The binder covers a largely hydrophobic face of a β-sheet, along with the edges of nearby helices, on holo-[acyl-carrier-protein] synthase from Actinomycetes. It is a helical minibinder of 93 residues. All structures and binding outcomes here are computed by a prediction model, and none is measured at the bench.

Target: MLGVGIDLVHIPDLAHQLTIPGTVFGERAFTARELRDAARRAEVSGSTRAEHLAGRWAAKEAFIKAWSAAANTRSGRAVAPHLPPETVDWRDIELVGDRWGRPSLHLTGTVAAAISTSLGKGAVTAAHWPVSISHDGDWAVAIVLCTTH

Starting binder and first baseline: DPKFEKDTLEKYKGRPQAKPLKKMLKLIAKALKDFPELIPIAETELFAKKLYKLLDKEIAKSGPPKSEKDPIKQAKKFGDLFAEALQKAINAQ

The predicted pose of the binder on its target:
Amino acid sequence: MLGVGIDLVHIPDLAHQLTIPGTVFGERAFTARELRDAARRAEVSGSTRAEHLAGRWAAKEAFIKAWSAAANTRSGRAVAPHLPPETVDWRDIELVGDRWGRPSLHLTGTVAAAISTSLGKGAVTAAHWPVSISHDGDWAVAIVLCTTH
Amino acid sequence: DPKFEKDTLEKYKGRPQAKPLKKMLKLIAKALKDFPELIPIAETELFAKKLYKLLDKEIAKSGPPKSEKDPIKQAKKFGDLFAEALQKAINAQ
């Protein structure tokens, strides 16, 4: 276990952010697949589209934190982020479901390249980044682990 | 982890942070169920001591009466402190 990241997202605030007139937040933060999957899950559950997207957003932020923690653990000290947060393409950190609906991370693009440099090529695979997403009331939470195995 | 949740609530009883803390602990505990190998670690005295030290330091730094002026930032900060305490407890294994 190299790193643990946790993030919490206020669902109403995210829902508002998604609907600000003129916003491009949703399409820059989420892939088309993530947007479709959230809408589909909202149709078949009592949850809203915003609840499902809040969970995915929390997972992307928790992933960045887990990555930072893993880099610190490997170096034995606090190190600067390998990718400054403002340069992250959040669509490179994609939450996908398996055939049982369990979330996993699909890492691509500049993020995958930076992980390969930071932690090695083997660290790009979903198996190294177990993720858990939950929500209750107004809040979503995600926990992401960075594993060595 | 109900024991940790109960002990934490007793420690901060009567403080403005008690209700937000309880809510965040329950939510994080719900997500931890997917990682049952972490639950025993989150129940250790070592984890609890590290988390309480981090929380007390953050409350003192942020000014206790004003700690709720941005509840979203406070919730995210709690998540960070929980993760830091958990990481330290894992590394002590």
């Amino acid at each position: 276990m190299l790193g643990v990241g946790i993030d919490l997202v206020h669902i109403p605030d995210l829902a508002h952010q998604l609907t600000i007139p003129g916003t491009v937040f949703g399409e820059r933060a989420f892939t088309a697949r993530e947007l479709r999957d959230a809408a589909r899950r909202a149709e078949v559950s009592g949850s809203t589209r915003a609840e499902h997207l809040a969970g995915r957003w929390a997972a992307k932020e928790a992933f960045i934190k887990a990555w930072s923690a893993a880099a610190n653990t490997r170096s034995g000290r606090a190190v600067a982020p390998h990718l400054p947060p403002e340069t992250v393409d959040w669509r490179d950190i994609e939450l996908v479901g398996d055939r049982w609906g369990r979330p996993s991370l699909h890492l691509t693009g500049t993020v995958a390249a930076a992980i390969s440099t930071s932690l090695g090529k083997g660290a790009v695979t979903a198996a190294h980044w177990p993720v858990s997403i939950s929500h209750d009331g107004d809040w979503a939470v995600a926990i992401v682990l960075c594993t060595t195995h | 982890d109900p024991k940790f949740e109960k002990d934490t609530l007793e420690k901060y009883k009567g403080r403005p942070q008690a209700k937000p803390l309880k809510k965040m602990l329950k939510l994080i505990a719900k997500a931890l169920k997917d990682f049952p190998e972490l639950i025993p670690i989150a129940e250790t005295e070592l984890f609890a001591k590290k988390l309480y030290k981090l929380l007390d330091k953050e409350i003192a730094k942020s000014g206790p009466p004003k700690s709720e002026k941005d509840p979203i930032k406070q919730a995210k900060k709690f998540g960070d402190l929980f993760a830091e305490a958990l990481q330290k407890a894992i590394n002590a294994q």

## Leu38Trp

With Leu38Trp in helix 3, the binder is less likely to bind, by the model. Both side chains contact target Met1 and Leu145, but binder Gln87 loses its hold on target Gly3 and Val4. The bulky indole may displace the neighboring helix.

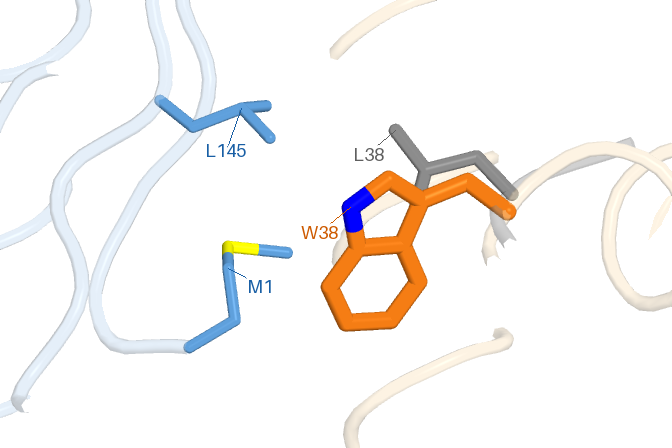
Leu38Trp beside target Met1 and Leu145, with the old side chain gray, the new one orange and target residues blue. Here and below, any dashes link polar atoms that lie close in one sampled model; only those that persist from model to model count as bonds in the text.

## Leu32Tyr

The model rates Leu32Tyr, in helix 2, less likely to bind. Leucine rests against target Ile143, whereas tyrosine only grazes it, and binder Lys30 loses a hydrogen bond to the target His135 backbone. A rigid, polar-tipped ring seems to fit this aliphatic patch poorly.

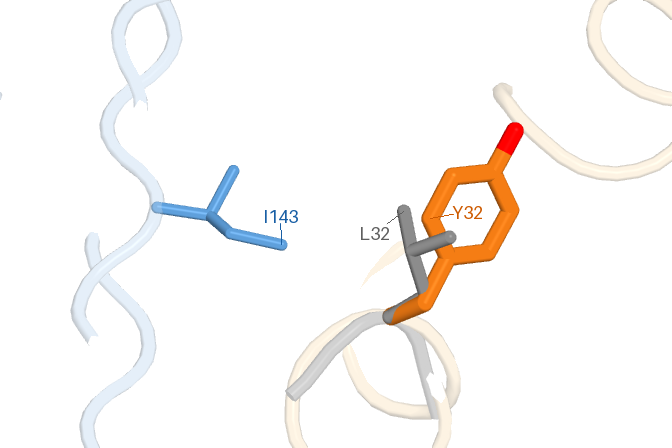
Leu32Tyr beside target Ile143.

## Leu86Lys

Leu86Lys, in helix 5, makes binding far less likely in the prediction. Leucine only brushes target Val4, yet with lysine the model cannot place the binder reliably. A charge may be costly in these hydrophobic surroundings.

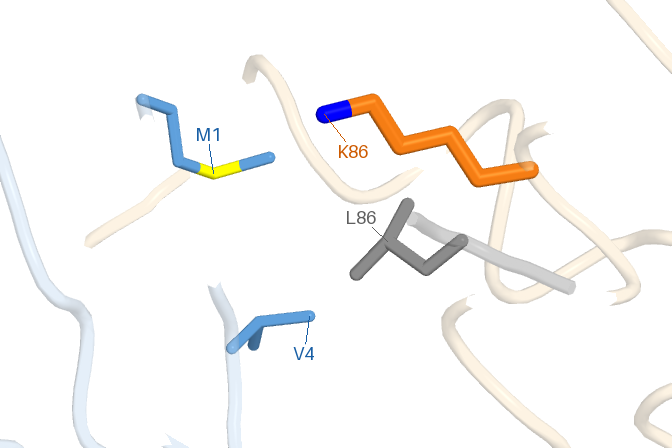
Leu86Lys with target Met1 and Val4.

## Phe82Leu

The Phe82Leu mutant, also in helix 5, is predicted less likely to bind. Leucine still meets target Ile6, but binder Ile28 loses that same partner, and binder Lys30 lets go of target Ser134 and His135. The ring may help support helix 2.

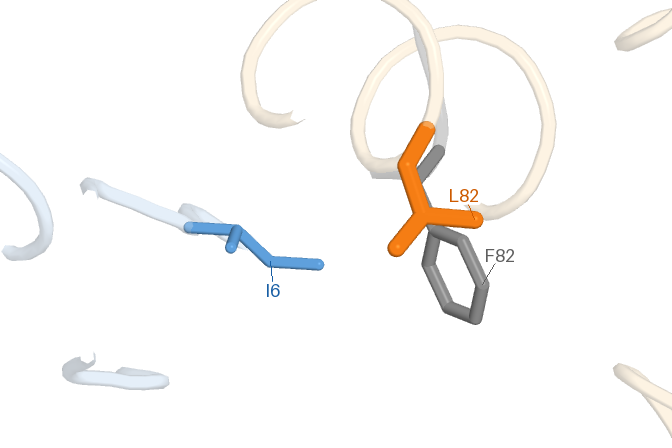
Phe82Leu beside target Ile6.

## Phe82Met

Phe82Met comes out less likely to bind, by the model. Methionine hardly reaches target Ile6, which phenylalanine covers. Both replacements are hydrophobic, so the size and shape of the ring probably matter.

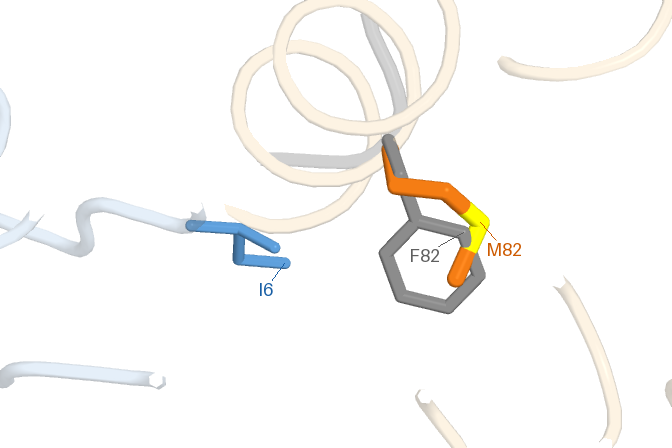
Phe82Met beside target Ile6.

## Ile28Asp

Ile28Asp leaves the binder far less likely to bind, according to the model. Isoleucine in helix 2 lies against target Ile6, while aspartate finds no lasting partner. A carboxylate would presumably give up water here for nothing in return.

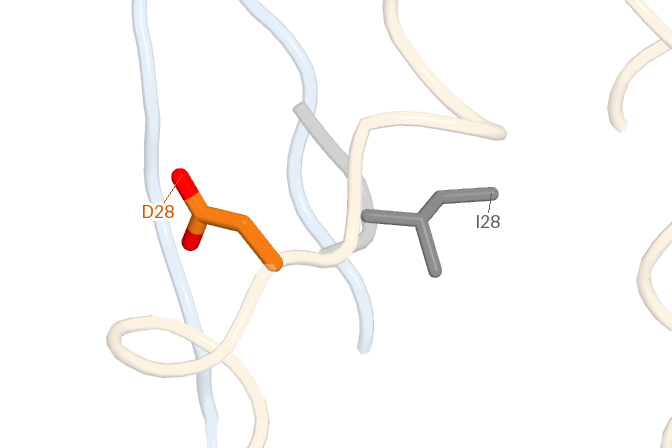
Ile28Asp, with the old binder overlaid on the new pose and no target residue near enough to draw.

## Ala31Tyr

For Ala31Tyr, modelled binding is far less likely. Alanine sits against target Ile143 and forms a backbone hydrogen bond to Ser132. Tyrosine extends to target Val131 and Leu145, but that bond disappears, and binder Met24, Leu27 and Ile28 each lose contact with part of the sheet. The ring probably props helix 2 away.

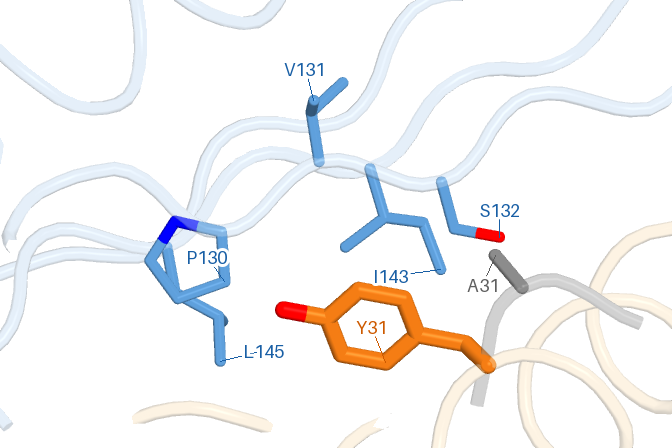
Ala31Tyr among target Pro130, Val131, Ser132, Ile143 and Leu145, with the old binder overlaid on the new pose.

## Met24Ala

With Met24Ala, the binder is more likely to bind, by the model. Methionine contacts target Leu8 and Trp139, while alanine just skims Leu8. However, target Asp136 gains a salt bridge with binder Lys23 and a contact with binder Leu27, suggesting that less bulk lets helix 2 settle. This mutant becomes the baseline.

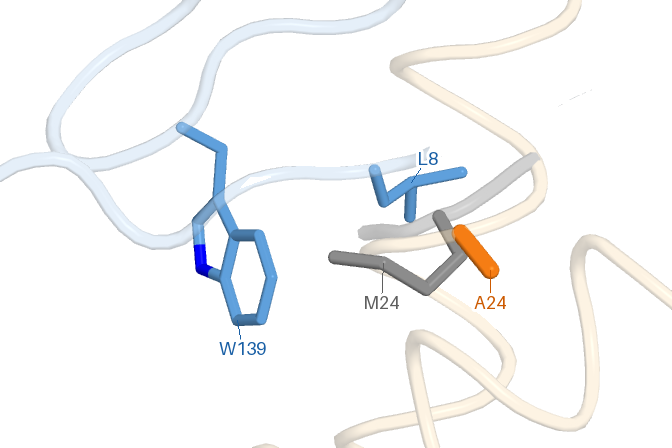
Met24Ala beside target Leu8 and Trp139.

## Asp34Glu

Asp34Glu is far less likely to bind than the new baseline, in the model's estimate. Aspartate hydrogen-bonds to target Ser132, which glutamate scarcely meets. Binder Leu27 also loses target Leu8, and binder Ala31 loses target Val141. The charge is unchanged, so the extra methylene probably spoils the geometry.

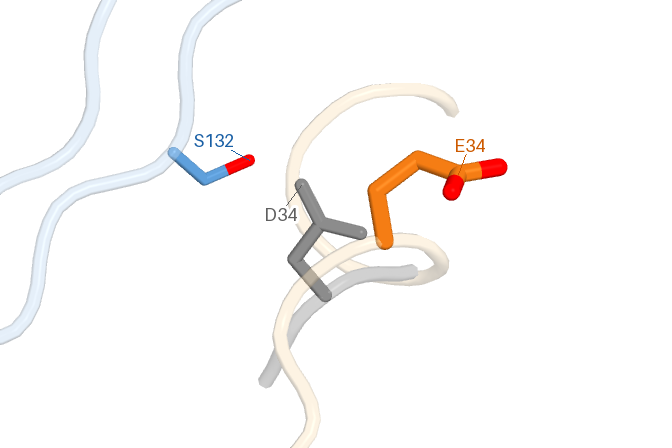
Asp34Glu beside target Ser132.

## Phe4Trp

The model finds Phe4Trp, in helix 1, more likely to bind. Neither ring makes sustained contact with the target. Binder Pro20 gains packing and a backbone hydrogen bond with target Trp139, and binder Ala24 meets target Leu8, while other contacts lapse, including binder Ile28 with target Ile6. The effect is presumably indirect, and the contacts do not establish its cause. Trp4 joins Ala24 in the baseline.

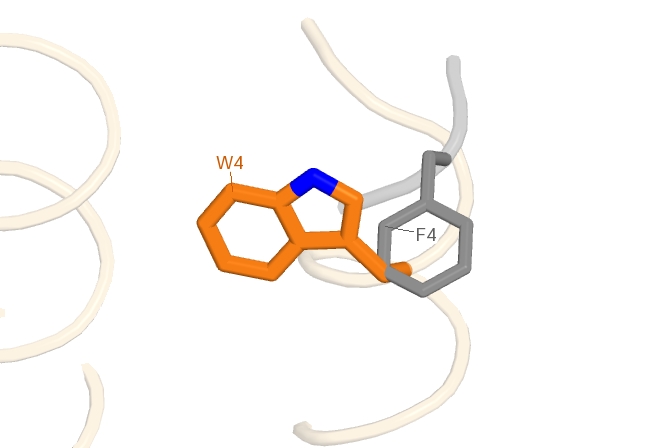
Phe4Trp, with no target residue near enough to draw.

## Phe35Thr

Phe35Thr, in the loop after helix 2, is about as likely to bind as the baseline, by the model. Phenylalanine spans target Pro130, Val131, Ser132, Ile143 and Leu145, whereas threonine keeps only Ile143. Contacts shift along helix 2, but do not clearly explain this tolerance. Phe35 stays.

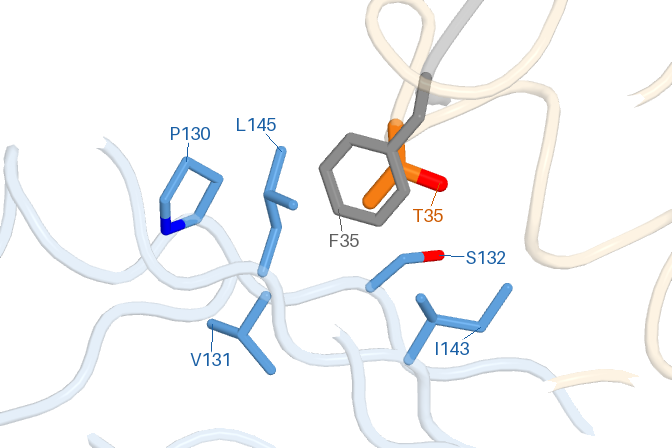
Phe35Thr with target Pro130, Val131, Ser132, Ile143 and Leu145.

## Leu86Gln

Predicted binding becomes far less likely with Leu86Gln. In this baseline leucine rests on target Val4. Glutamine holds no stable contact, and the binder shifts position. Taken with the lysine mutant, this suggests that polarity is unwelcome here even without charge.

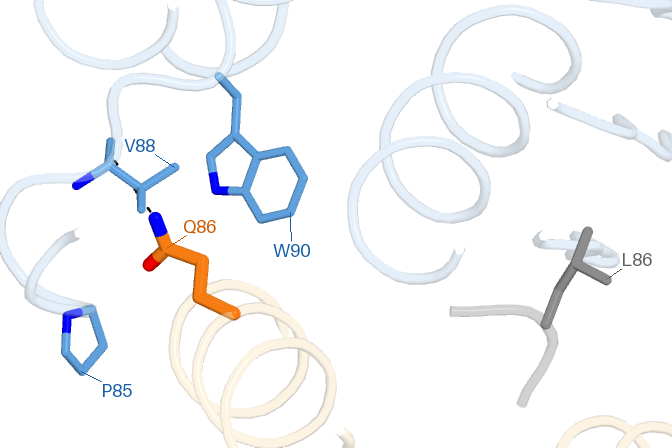
Leu86Gln with target Pro85, Val88 and Trp90, the old binder overlaid on the new pose.

## Gly79Ala

Gly79Ala leaves the modelled likelihood of binding about the same. Glycine in helix 5 hardly meets target Ile6 and Leu8, while alanine contacts both, plus Asp7. Binder Lys23 loses target Trp139. The methyl seems to fit without net benefit, and Gly79 stays.

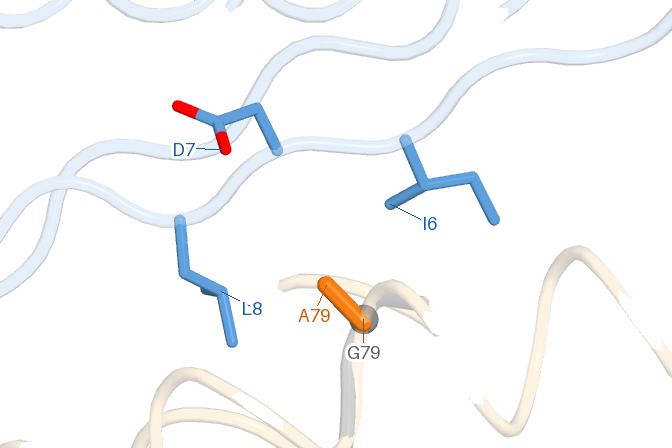
Gly79Ala beside target Ile6, Asp7 and Leu8.

## Leu38Phe

The Leu38Phe mutant is far less likely to bind, by the model. The ring keeps leucine's partners, target Met1 and Leu145. Binder Lys76 trades target Trp139 for Asp7 and Leu8, and binder Ile90 loses target Val4. As with tryptophan, an aromatic side chain here appears to disturb helix 5.

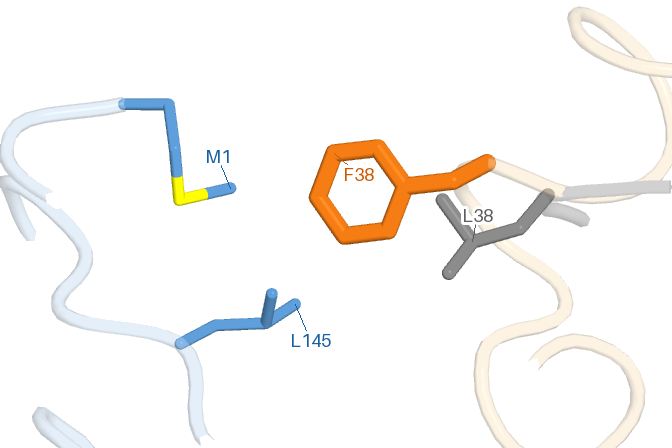
Leu38Phe beside target Met1 and Leu145, with the old binder overlaid on the new pose.

## Asp80Phe

By the model, Asp80Phe is about as likely to bind as the baseline. Aspartate's salt bridge to target Lys65 gives way to ring packing against the same residue. Lysine offers both a charge and a hydrocarbon stem, which may let either side chain serve. Asp80 stays.

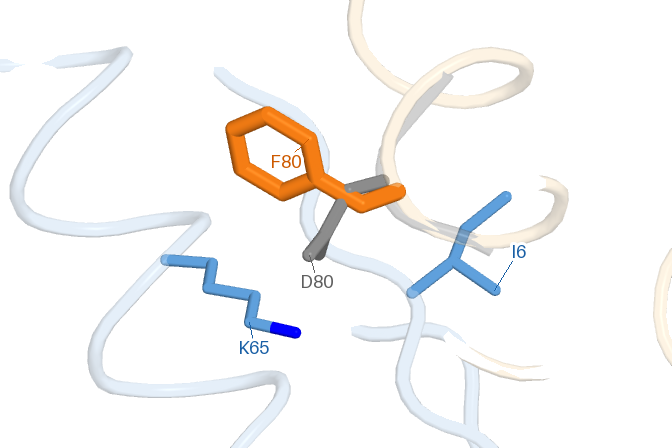
Asp80Phe with target Ile6 and Lys65.

## Gln87Met

Gln87Met makes binding neither noticeably more nor less likely in the prediction. Glutamine in helix 5 hydrogen-bonds to the backbone of target Leu2 and Val4. Methionine instead lies along Leu2, Gly3 and Val4, and that packing may offset the lost bonds. Gln87 stays.

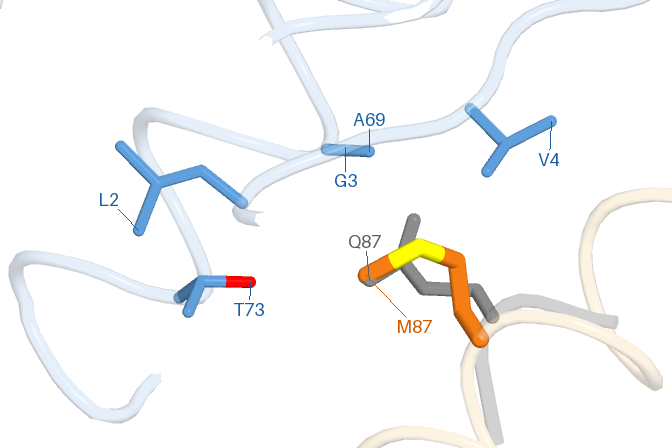
Gln87Met with target Leu2, Gly3, Val4, Ala69 and Thr73.

## What the target asks of a binder

The best design is Phe4Trp+Met24Ala, which the model rates far more likely to bind than the start, with a confidently predicted interface.

Final binder: DPKWEKDTLEKYKGRPQAKPLKKALKLIAKALKDFPELIPIAETELFAKKLYKLLDKEIAKSGPPKSEKDPIKQAKKFGDLFAEALQKAINAQ

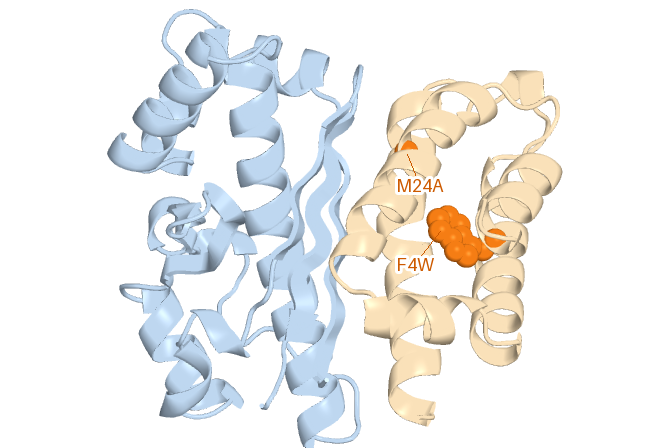
The final complex, with the target pale blue, the binder pale orange and the side chains that differ from the start as orange spheres.

The predictions favor closely fitted hydrophobic side chains across the sheet: binder Leu32 at target Ile143, Leu38 at Met1 and Leu145, Phe82 at Ile6, and Leu86 at Val4. They also favor isoleucine over aspartate at binder position 28, although its contact with target Ile6 comes and goes. Binder Pro20, Lys23, Leu27, Ile72, Ala75 and Lys76 surround target Trp139, but these positions are untested.

Along helix 2, the model prefers small side chains at binder positions 24 and 31, and the short reach of Asp34 to target Ser132. Away from the interface, it prefers tryptophan at position 4. Binder positions 35, 79, 80 and 87 each accept the alternative tried, despite altered contacts.

The predictions argue against polar or charged residues at binder position 86, a negative charge at 28, aromatic bulk at 31, 32 and 38, a longer acid at 34, and loss of the ring at 82.